# Designing a minibinder against an oomycete peptidylprolyl isomerase

The target was a peptidylprolyl isomerase from Oomycota.

Target sequence: MAPPHSPEAEHIELETTKPGDGTNFPKDGDTVRVHYIGKLADGTLFDSSRERGRTFEFLARVGAGQVIRGWDDGIKRMSKGQIARLALPPSFAYGEHGYPPIIPQHATLYFEIELLTYYTPPPRN

Starting binder sequence: GIEFRKPPNGGLQSIDDDVMFGSMIRKGKLTFSLYSKDNEELLSITFPLTKKQVEKIYEILDSMDNEELKELAKKEKEIMKKLAEKLNQ

Predicted starting complex, target first:
């Protein structure tokens, strides 16, 4: 008998709520500009880019370890202009330790992310 | 071991066998927090910030590479551990 819950710790879930352009996807090394809202499973709002002073944006370099793993994986699956809901298992977020007091241990995180734009810095040898 | 993570809220985290240190900027406040491995708050210090100060802090953190961020988080953790020890004397 298979359990009703499969071990899904090895992937994220992504659901599009507003399509992007379908052609311009960020990749490792790109810098992205996003709006986001983050919630726990119980609905507790733990973070929002809209509360960052005069800026409503968050800049992150993809694949550089500047954000939790689930963001790196999820943002690369989004095209410019897209809004998506992401569900990140703990292994893609803050894992066994969490980030007290805001993020509990072993927490699945739920984000709504809007990919506003991104750019690719020039390559160097 | 020591773990570094840059949460989306612009904070830093450093964890060792004894404690977990975290910082965060939320609602115009910078909070440094020290927790035991049982998730009990040992010390918390909060600084109110202006919007300009928040923007400057993000600018500074964005200019640092991952090794520099790990060292900063580790130093902040050690300072908080020392303060917690002295406050409990």
């Amino acid at each position: 008998m298979a359990p009703p819950h499969s071990p899904e710790a090895e992937h994220i879930e992504l659901e599009t709520t507003k399509p992007g352009d379908g052609t311009n996807f960020p990749k490792d090394g790109d810098t992205v500009r996003v709006h986001y809202i983050g919630k726990l499973a119980d609905g507790t709002l733990f973070d929002s880019s809209r509360e960052r002073g005069r800026t409503f944006e968050f800049l992150a370099r993809v694949g550089a370890g500047q954000v939790i793993r689930g963001w790196d994986d999820g943002i690369k699956r989004m095209s410019k202009g897209q809004i998506a809901r992401l569900a990140l298992p703990p292994s893609f977020a803050y894992g066994e330790h969490g980030y007290p007091p805001i993020i509990p241990q072993h927490a699945t995180l739920y984000f709504e992310i809007e990919l506003l734009t991104y750019y690719t810095p020039p390559p160097r040898n | 071991g020591i773990e570094f993570r840059k949460p989306p809220n612009g904070g830093l985290q450093s964890i060792d066998d004894d404690v977990m240190f975290g910082s965060m900027i939320r609602k115009g406040k910078l909070t440094f927090s020290l927790y035991s491995k049982d998730n009990e708050e040992l010390l918390s210090i909060t600084f109110p910030l202006t919007k300009k100060q928040v923007e400057k802090i993000y600018e500074i953190l964005d200019s640092m590479d991952n090794e520099e961020l790990k060292e900063l988080a580790k130093k902040e953790k050690e300072i908080m551990k020392k303060l917690a020890e002295k406050l409990n004397q």

All structures and shifts in binding described here were computed from modelled interfaces, and none was measured.

## Step 1: Arg5→Leu and Asn9→Tyr

Grafting Arg5→Leu and Asn9→Tyr onto the starting binder loosened its predicted grip. The changes removed a positive charge from strand 1 and put an aromatic ring in the following loop. Neither version could be placed reliably on the target, so no contact explained the loss. The starting design remained the template, the best design so far and the basis for the next step.

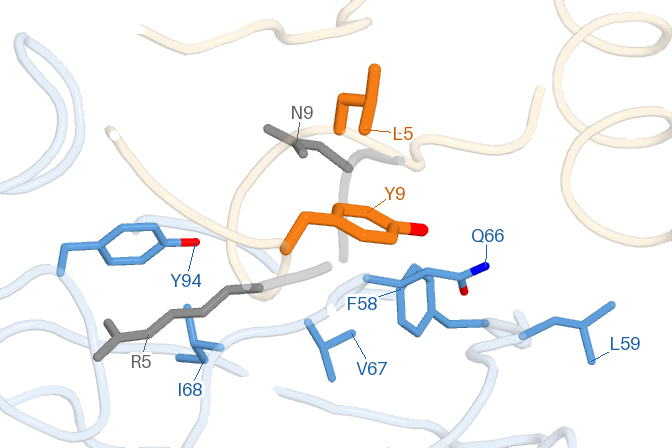
Arg5→Leu and Asn9→Tyr, with the old binder laid onto the new pose, old side chains in gray, new ones in orange, and target residues including Phe58, Gln66 and Tyr94 in blue. Each close-up shows one of several predicted models, with close polar atoms joined by dashes; some don't hold up in repeat predictions, and the text doesn't count them.

## Step 2: Val19→Pro and Gly22→Gln

The thing to know about Val19→Pro with Gly22→Gln is that the pair weakened the modelled interaction. Both sat in strand 3. Proline lacks the backbone NH used in strand pairing and may have disturbed the sheet, but the binding geometry was too uncertain to offer an explanation. The template was kept.

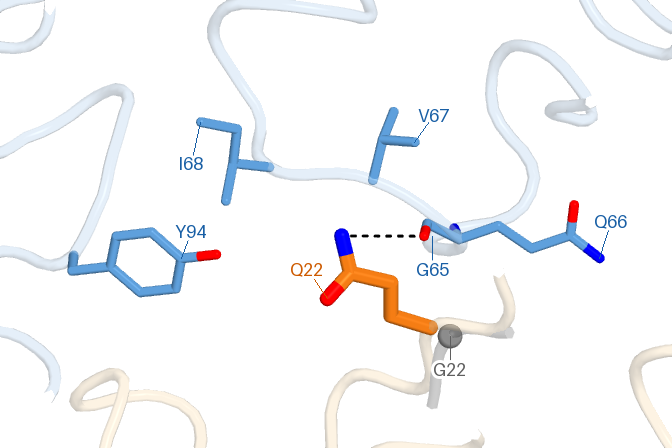
Gly22→Gln near target Gln66, Val67 and Tyr94, with the old binder overlaid on the new pose.

## Step 3: Lys6→Tyr and Pro8→Trp

The prediction for Lys6→Tyr with Pro8→Trp was roughly affinity-neutral. Large aromatic side chains in strand 1 and the adjoining loop offered more surface to bury, yet the binder still found no dependable placement. Neither change was carried forward.

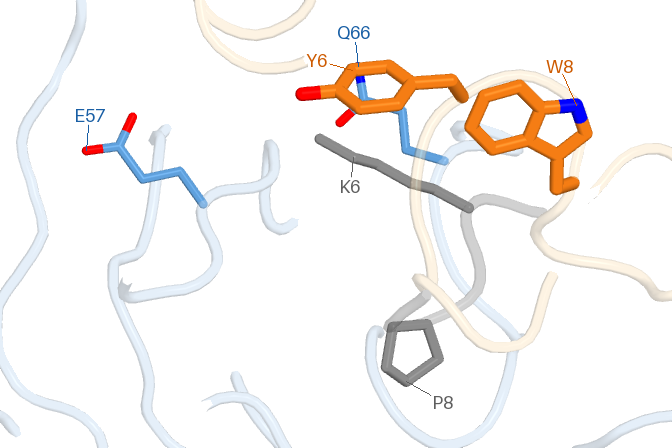
Lys6→Tyr and Pro8→Trp near target Glu57 and Gln66, with the old binder superimposed on the new pose.

## Step 4: Pro7→Ala and Ile15→Asn

When Pro7→Ala and Ile15→Asn went into the binder, predicted affinity fell. Alanine relaxed a backbone constraint in strand 1, while asparagine replaced a sheet-favoring hydrophobic residue in strand 2. The contacts remained uncertain, and the template stood.

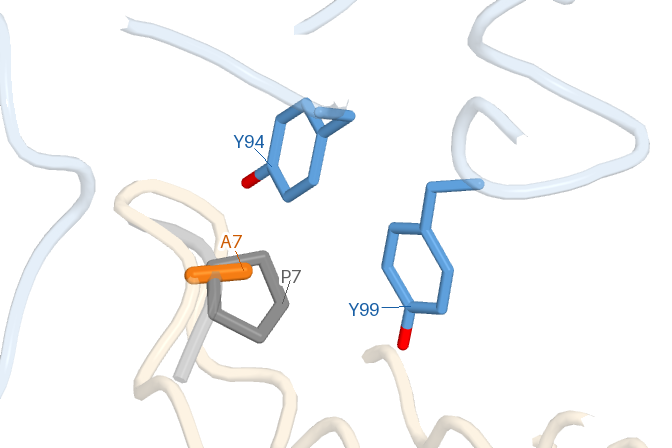
Pro7→Ala beside target Tyr94 and Tyr99.

## Step 5: Asn9→Glu and Gln13→Ile

The computed consequence of Asn9→Glu and Gln13→Ile was weakened binding. The loop gained a negative charge, and strand 2 exchanged a hydrogen-bonding amide for a branched hydrocarbon. Without a trustworthy complex, the cause stayed open. Both changes were dropped.

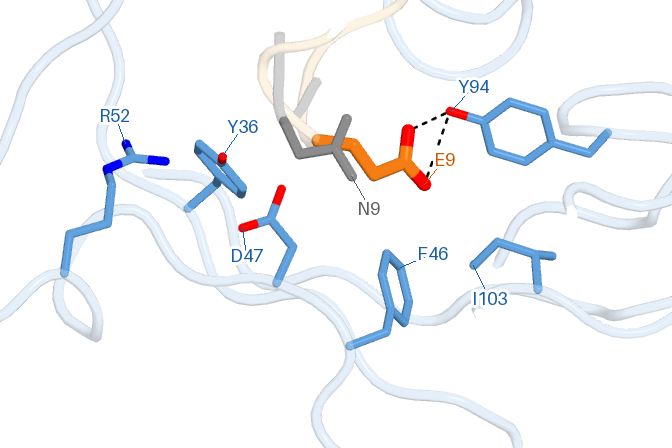
Asn9→Glu among target residues including Tyr36, Asp47 and Arg52.

## Step 6: Arg5→Lys and Pro8→Val

With Arg5→Lys and Pro8→Val made, binding was expected to be compromised. Lysine preserved the charge in strand 1, and valine kept the loop position nonpolar while removing proline's ring. No reliable interface emerged to show which difference mattered, and the template did not change.

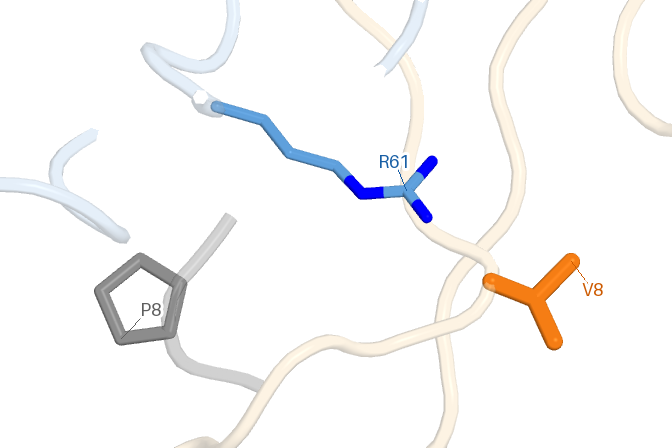
Pro8→Val near target Arg61, with the old binder laid onto the new pose.

## Step 7: Arg5→Asn and Gly11→Asn

Grafting Arg5→Asn and Gly11→Asn onto the template slackened its modelled hold. Strand 1 lost a long cationic side chain, and strand 2 lost the backbone freedom of glycine. The binder's position was still unresolved, and the pair was set aside.

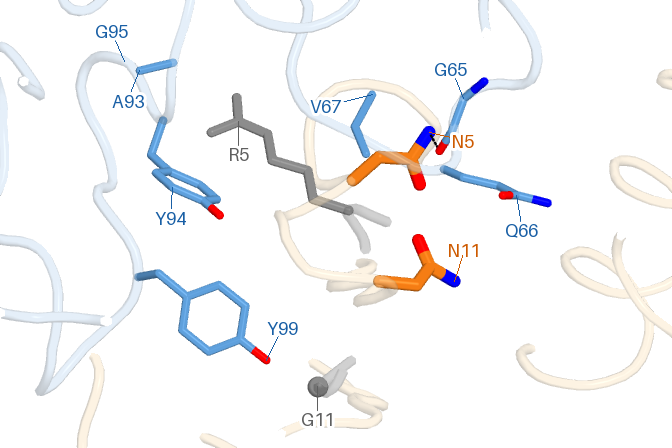
Arg5→Asn and Gly11→Asn with target residues including Gln66, Tyr94 and Tyr99.

## Step 8: Lys6→Ala and Leu12→Val

The point about Lys6→Ala with Leu12→Val is that they weakened the predicted interaction. Both shortened side chains, in strands 1 and 2 respectively. Whether this cost any contact could not be read from such uncertain placements. The template stayed as it was.

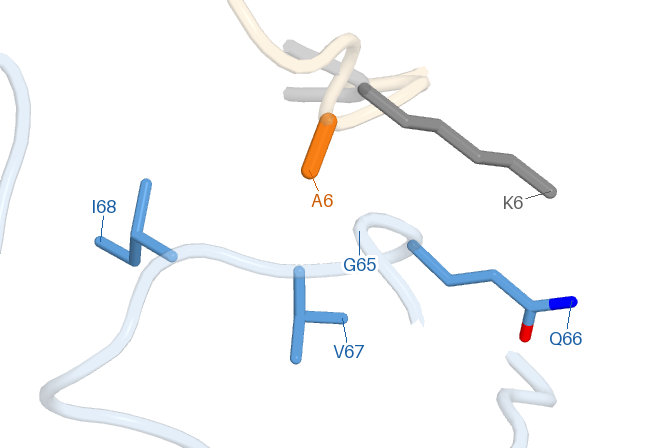
Lys6→Ala beside target Gly65, Gln66, Val67 and Ile68.

## Step 9: Pro8→Ala and Lys51→Arg

Pro8→Ala with Lys51→Arg was computed to be affinity-reducing. The first may have made the loop more flexible, while the second conserved a positive charge in helix 1. There was again no credible arrangement to interpret, and the starting design remained the template.

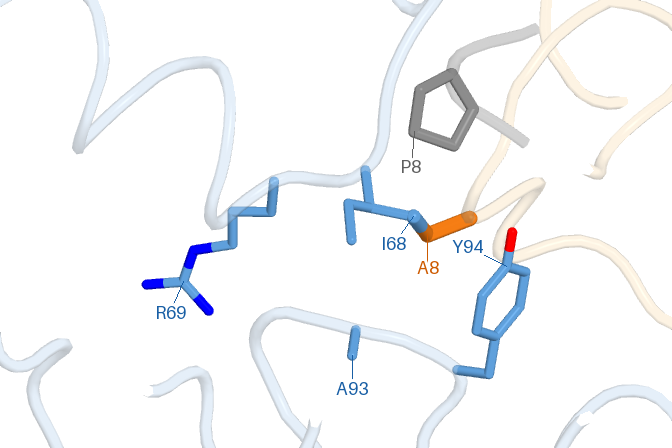
Pro8→Ala near target Ile68, Arg69, Ala93 and Tyr94, with the old binder overlaid on the new pose.

## Step 10: Pro7→Met and Lys74→Glu

When Pro7→Met and Lys74→Glu entered the binder, predicted affinity rose. The complex now had a well-defined geometry, in which Met7 on strand 1 lay against target Phe46, Tyr94 and Tyr99. Methionine is long, flexible and nonpolar, which suits a space lined with aromatic rings.

Glu74 in helix 2 made no persistent contact with the target. Met7 was therefore the likelier contributor, although the changes were not tested separately. Both entered the template.

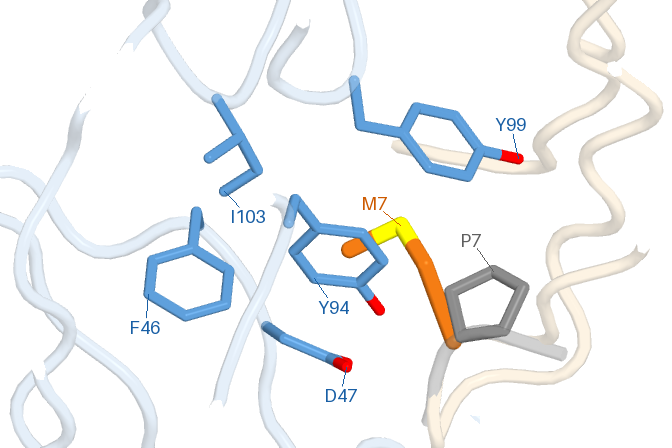
Pro7→Met among target Phe46, Asp47, Tyr94, Tyr99 and Ile103.

## Step 11: Met20→Val and Glu85→Lys

The predicted consequence of Met20→Val and Glu85→Lys was greatly strengthened binding. In strand 3, Met20 had rested on target His97, whereas Val20 met Pro100 as well. Position 85 in helix 2 had no lasting target contact in either form. Elsewhere, the backbone of binder Lys6 gained a hydrogen bond to target Tyr94, and that of binder Asn9 lost one to target Tyr36.

Compact, sheet-favoring valine may have seated the binder better, though an effect of the charge reversal could not be excluded. This design became the template.

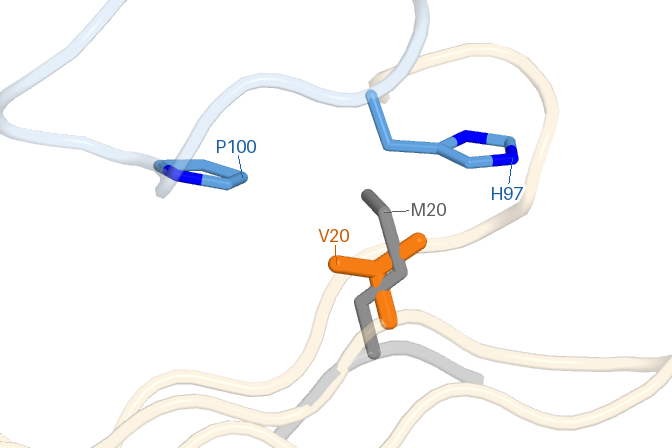
Met20→Val beside target His97 and Pro100.

## Step 12: Met7→Asn and Asn39→Gly

With Met7→Asn and Asn39→Gly made, binding was expected to be severely compromised. Asn7 still touched target Tyr94 and Tyr99 and even hydrogen-bonded to them, but it lacked methionine's contact with Phe46. In a binder loop, Gly39 only grazed target Gln105, where asparagine had packed. The hydrogen bonds linking binder Arg5 and Lys6 to target Tyr94 also disappeared.

Burying an amide means stripping away its water, and the new hydrogen bonds plausibly failed to repay that cost and the lost packing. The template was retained.

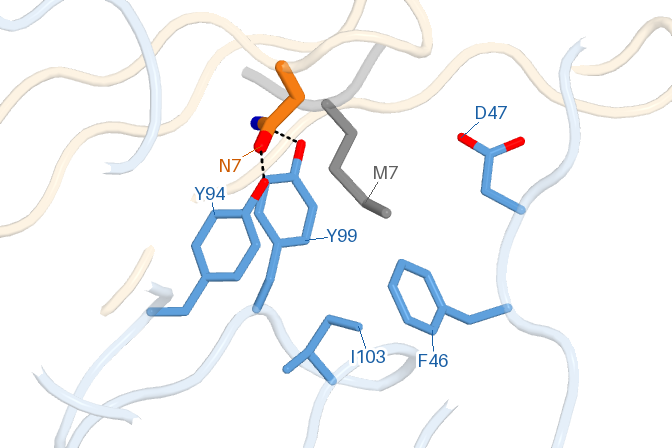
Met7→Asn among target residues including Phe46, Tyr94 and Tyr99.

## Step 13: Val20→Met and Tyr35→Arg

Grafting Val20→Met and Tyr35→Arg onto the template sharply loosened its predicted grip. Val20 had covered target His97 and Pro100, while Tyr35 in strand 4 had lain against Pro100 and Pro101. Afterwards the binder could no longer be positioned with confidence.

Aromatic faces pack well on proline rings. Since Met20 had allowed a well-defined complex in step 10, losing Tyr35 was a reasonable suspect, though not an isolated one. Neither change was kept.

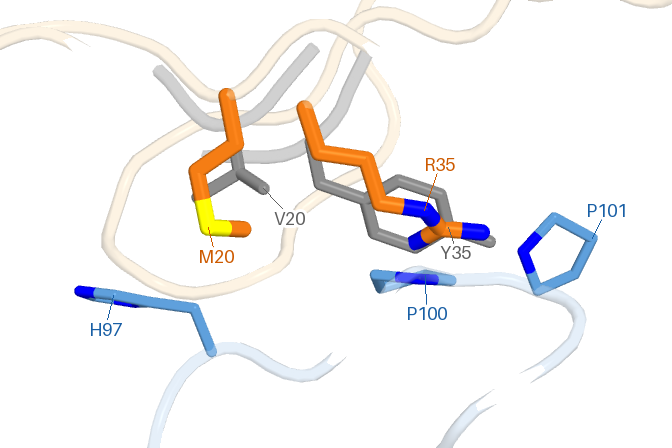
Val20→Met and Tyr35→Arg near target His97, Pro100 and Pro101.

## Step 14: Gln13→Tyr and Tyr58→Arg

The thing to note about Gln13→Tyr with Tyr58→Arg is that they greatly weakened the modelled interaction. Tyr13 in strand 2 kept glutamine's hydrogen bond to the target Gly98 backbone and its contact with Tyr99, and also reached Tyr94. In helix 1, Tyr58 had brushed target Arg52 and Arg54. Arg58 leaned on Phe56 but brought its positive charge close to Arg54.

The binder also shifted. Its Arg5 left target Tyr94 for Val67 and Ile68, and its Lys6 backbone bonded to the Gln66 backbone instead of Tyr94. Charge repulsion, the bulkier residue at position 13, or both may have been responsible. The template stood.

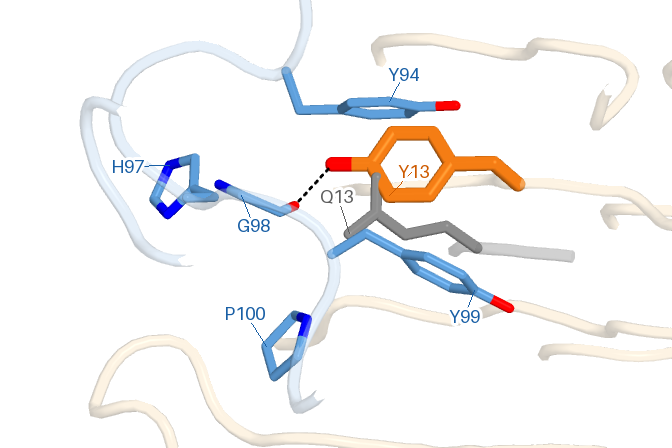
Gln13→Tyr with target residues including Tyr94, Gly98 and Tyr99.

## Step 15: Lys6→Arg and Met7→Glu

The prediction for Lys6→Arg with Met7→Glu was affinity-reducing. Lys6 had packed against target Gln66 and bonded through its backbone to Tyr94, whereas Arg6 merely skimmed Gly65, Gln66 and Val67. Glu7 hydrogen-bonded to target Tyr94 and stayed against it and Tyr99, but lost Phe46. Binder Arg5 also lost its bond to the Tyr94 backbone, and binder Asn9 its packing against Asp47.

As in step 12, a polar group seemed a poor substitute for methionine among aromatic rings, though the accompanying change could also have mattered. The pair was discarded.

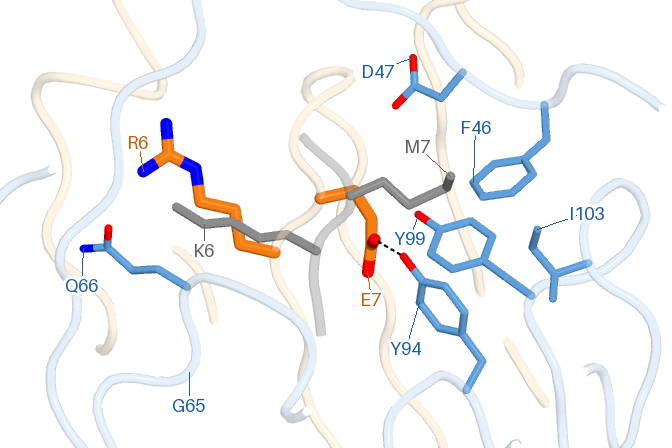
Lys6→Arg and Met7→Glu with target residues including Phe46, Gln66, Tyr94 and Tyr99.

## Step 16: Tyr58→Phe and Asn66→Phe

When Tyr58→Phe and Asn66→Phe were put into the binder, computed affinity fell. Phe58 made fuller contact with target Arg52 and Arg54 than tyrosine had. In helix 2, Phe66 rested on target Gly65 but gave up asparagine's hydrogen bond to the Ala64 backbone, which a phenyl ring cannot make. Binder Met7 also lost touch with target Phe46. The added packing apparently did not offset these losses, and the template was unchanged.

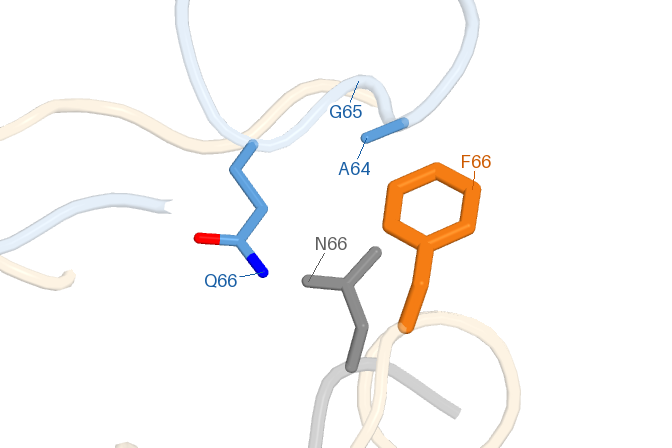
Asn66→Phe beside target Ala64, Gly65 and Gln66.

## Step 17: Pro8→Leu and Asn66→Leu

The modelled consequence of Pro8→Leu and Asn66→Leu was weakened binding. In the binder loop, Pro8 had nestled against target Tyr36, Phe56 and Trp71. Leu8 kept Tyr36 and Trp71 but exchanged Phe56 for Val67 and Phe111. Leu66 touched target Gly65 and Gln66, without the hydrogen bond to Ala64.

Binder Lys6 lost its backbone bond to target Tyr94, and Met7 again parted from Phe46. Proline's rigidity may have helped to position these neighbors, but replacing Asn66 was an equally possible cause of the decline. Neither change was adopted.

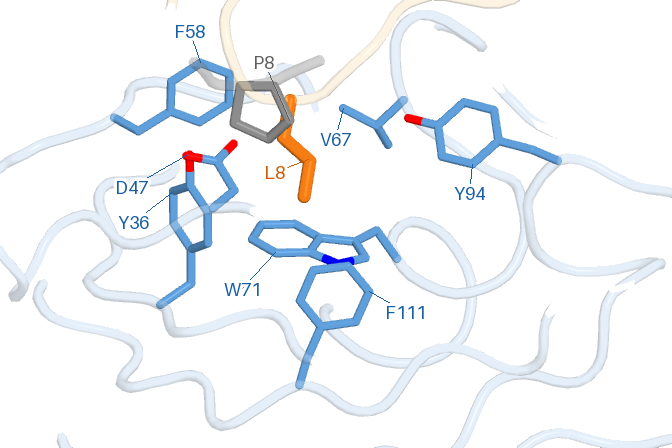
Pro8→Leu among target residues including Tyr36, Val67, Trp71 and Phe111.

## Step 18: Ser14→Ile and Lys77→Ala

With Ser14→Ile and Lys77→Ala made, binding was expected to improve. Neither position, in strand 2 and helix 2 respectively, was in sustained contact with the target before or after, but binder Met7 gained packing against target Ile103. Isoleucine favors strands and alanine favors helices, so the pair may have acted through the binder's fold. Direct contacts did not explain the gain. Both changes joined the template.

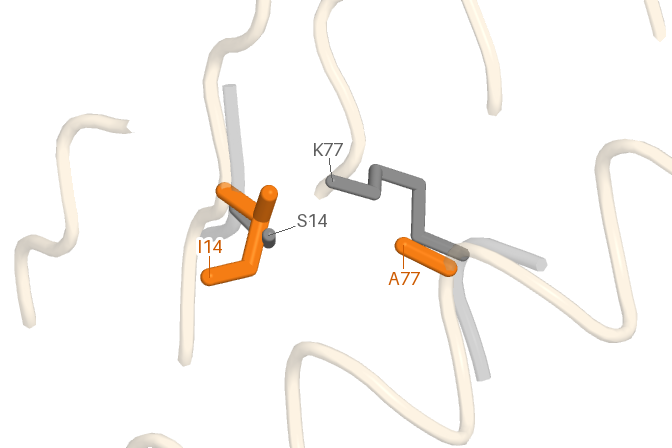
Ser14→Ile and Lys77→Ala, with no target residue near enough to be drawn.

## The resulting design

The design from step 18 was the best overall, with far better predicted binding than the start and a confidently modelled interface. It carried Pro7→Met, Ser14→Ile, Met20→Val, Lys74→Glu, Lys77→Ala and Glu85→Lys.

Final binder sequence: GIEFRKMPNGGLQIIDDDVVFGSMIRKGKLTFSLYSKDNEELLSITFPLTKKQVEKIYEILDSMDNEELKELAEKEAEIMKKLAKKLNQ

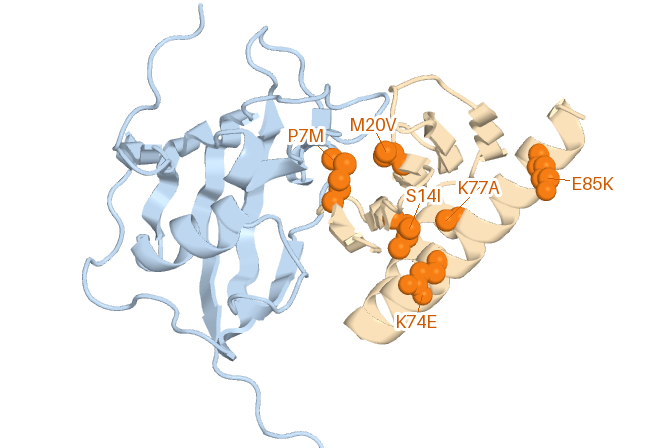
The whole final complex, with the target in pale blue, the binder in pale orange and side chains that differ from the start as orange spheres.

## What this target wants from a binder

Because changes always came in pairs, preferences at single positions are inferences. At the center, the predictions favored a flexible nonpolar side chain at binder position 7, where methionine met target Phe46, Tyr94, Tyr99 and Ile103. Beside it, Pro8 fitted against target Tyr36, Phe56 and Trp71, while Arg5 and the Lys6 backbone hydrogen-bonded to target Tyr94.

Along the target loop from His97 to Pro101, they favored compact valine at binder position 20, an aromatic ring at 35 and glutamine at 13. On the helices, they favored a hydrogen-bonding amide at 66 for the target Ala64 backbone. Binder Asp62 formed a salt bridge with target Arg54, although that position was never varied.

The predictions argued against polar or charged residues at binder position 7, arginine at 35, a positive charge at 58 next to target Arg54, and hydrophobic replacements at 66. Extra hydrogen bonds or packing brought no predicted benefit when the binder's existing contacts with target Phe46 or Tyr94 were lost along the way.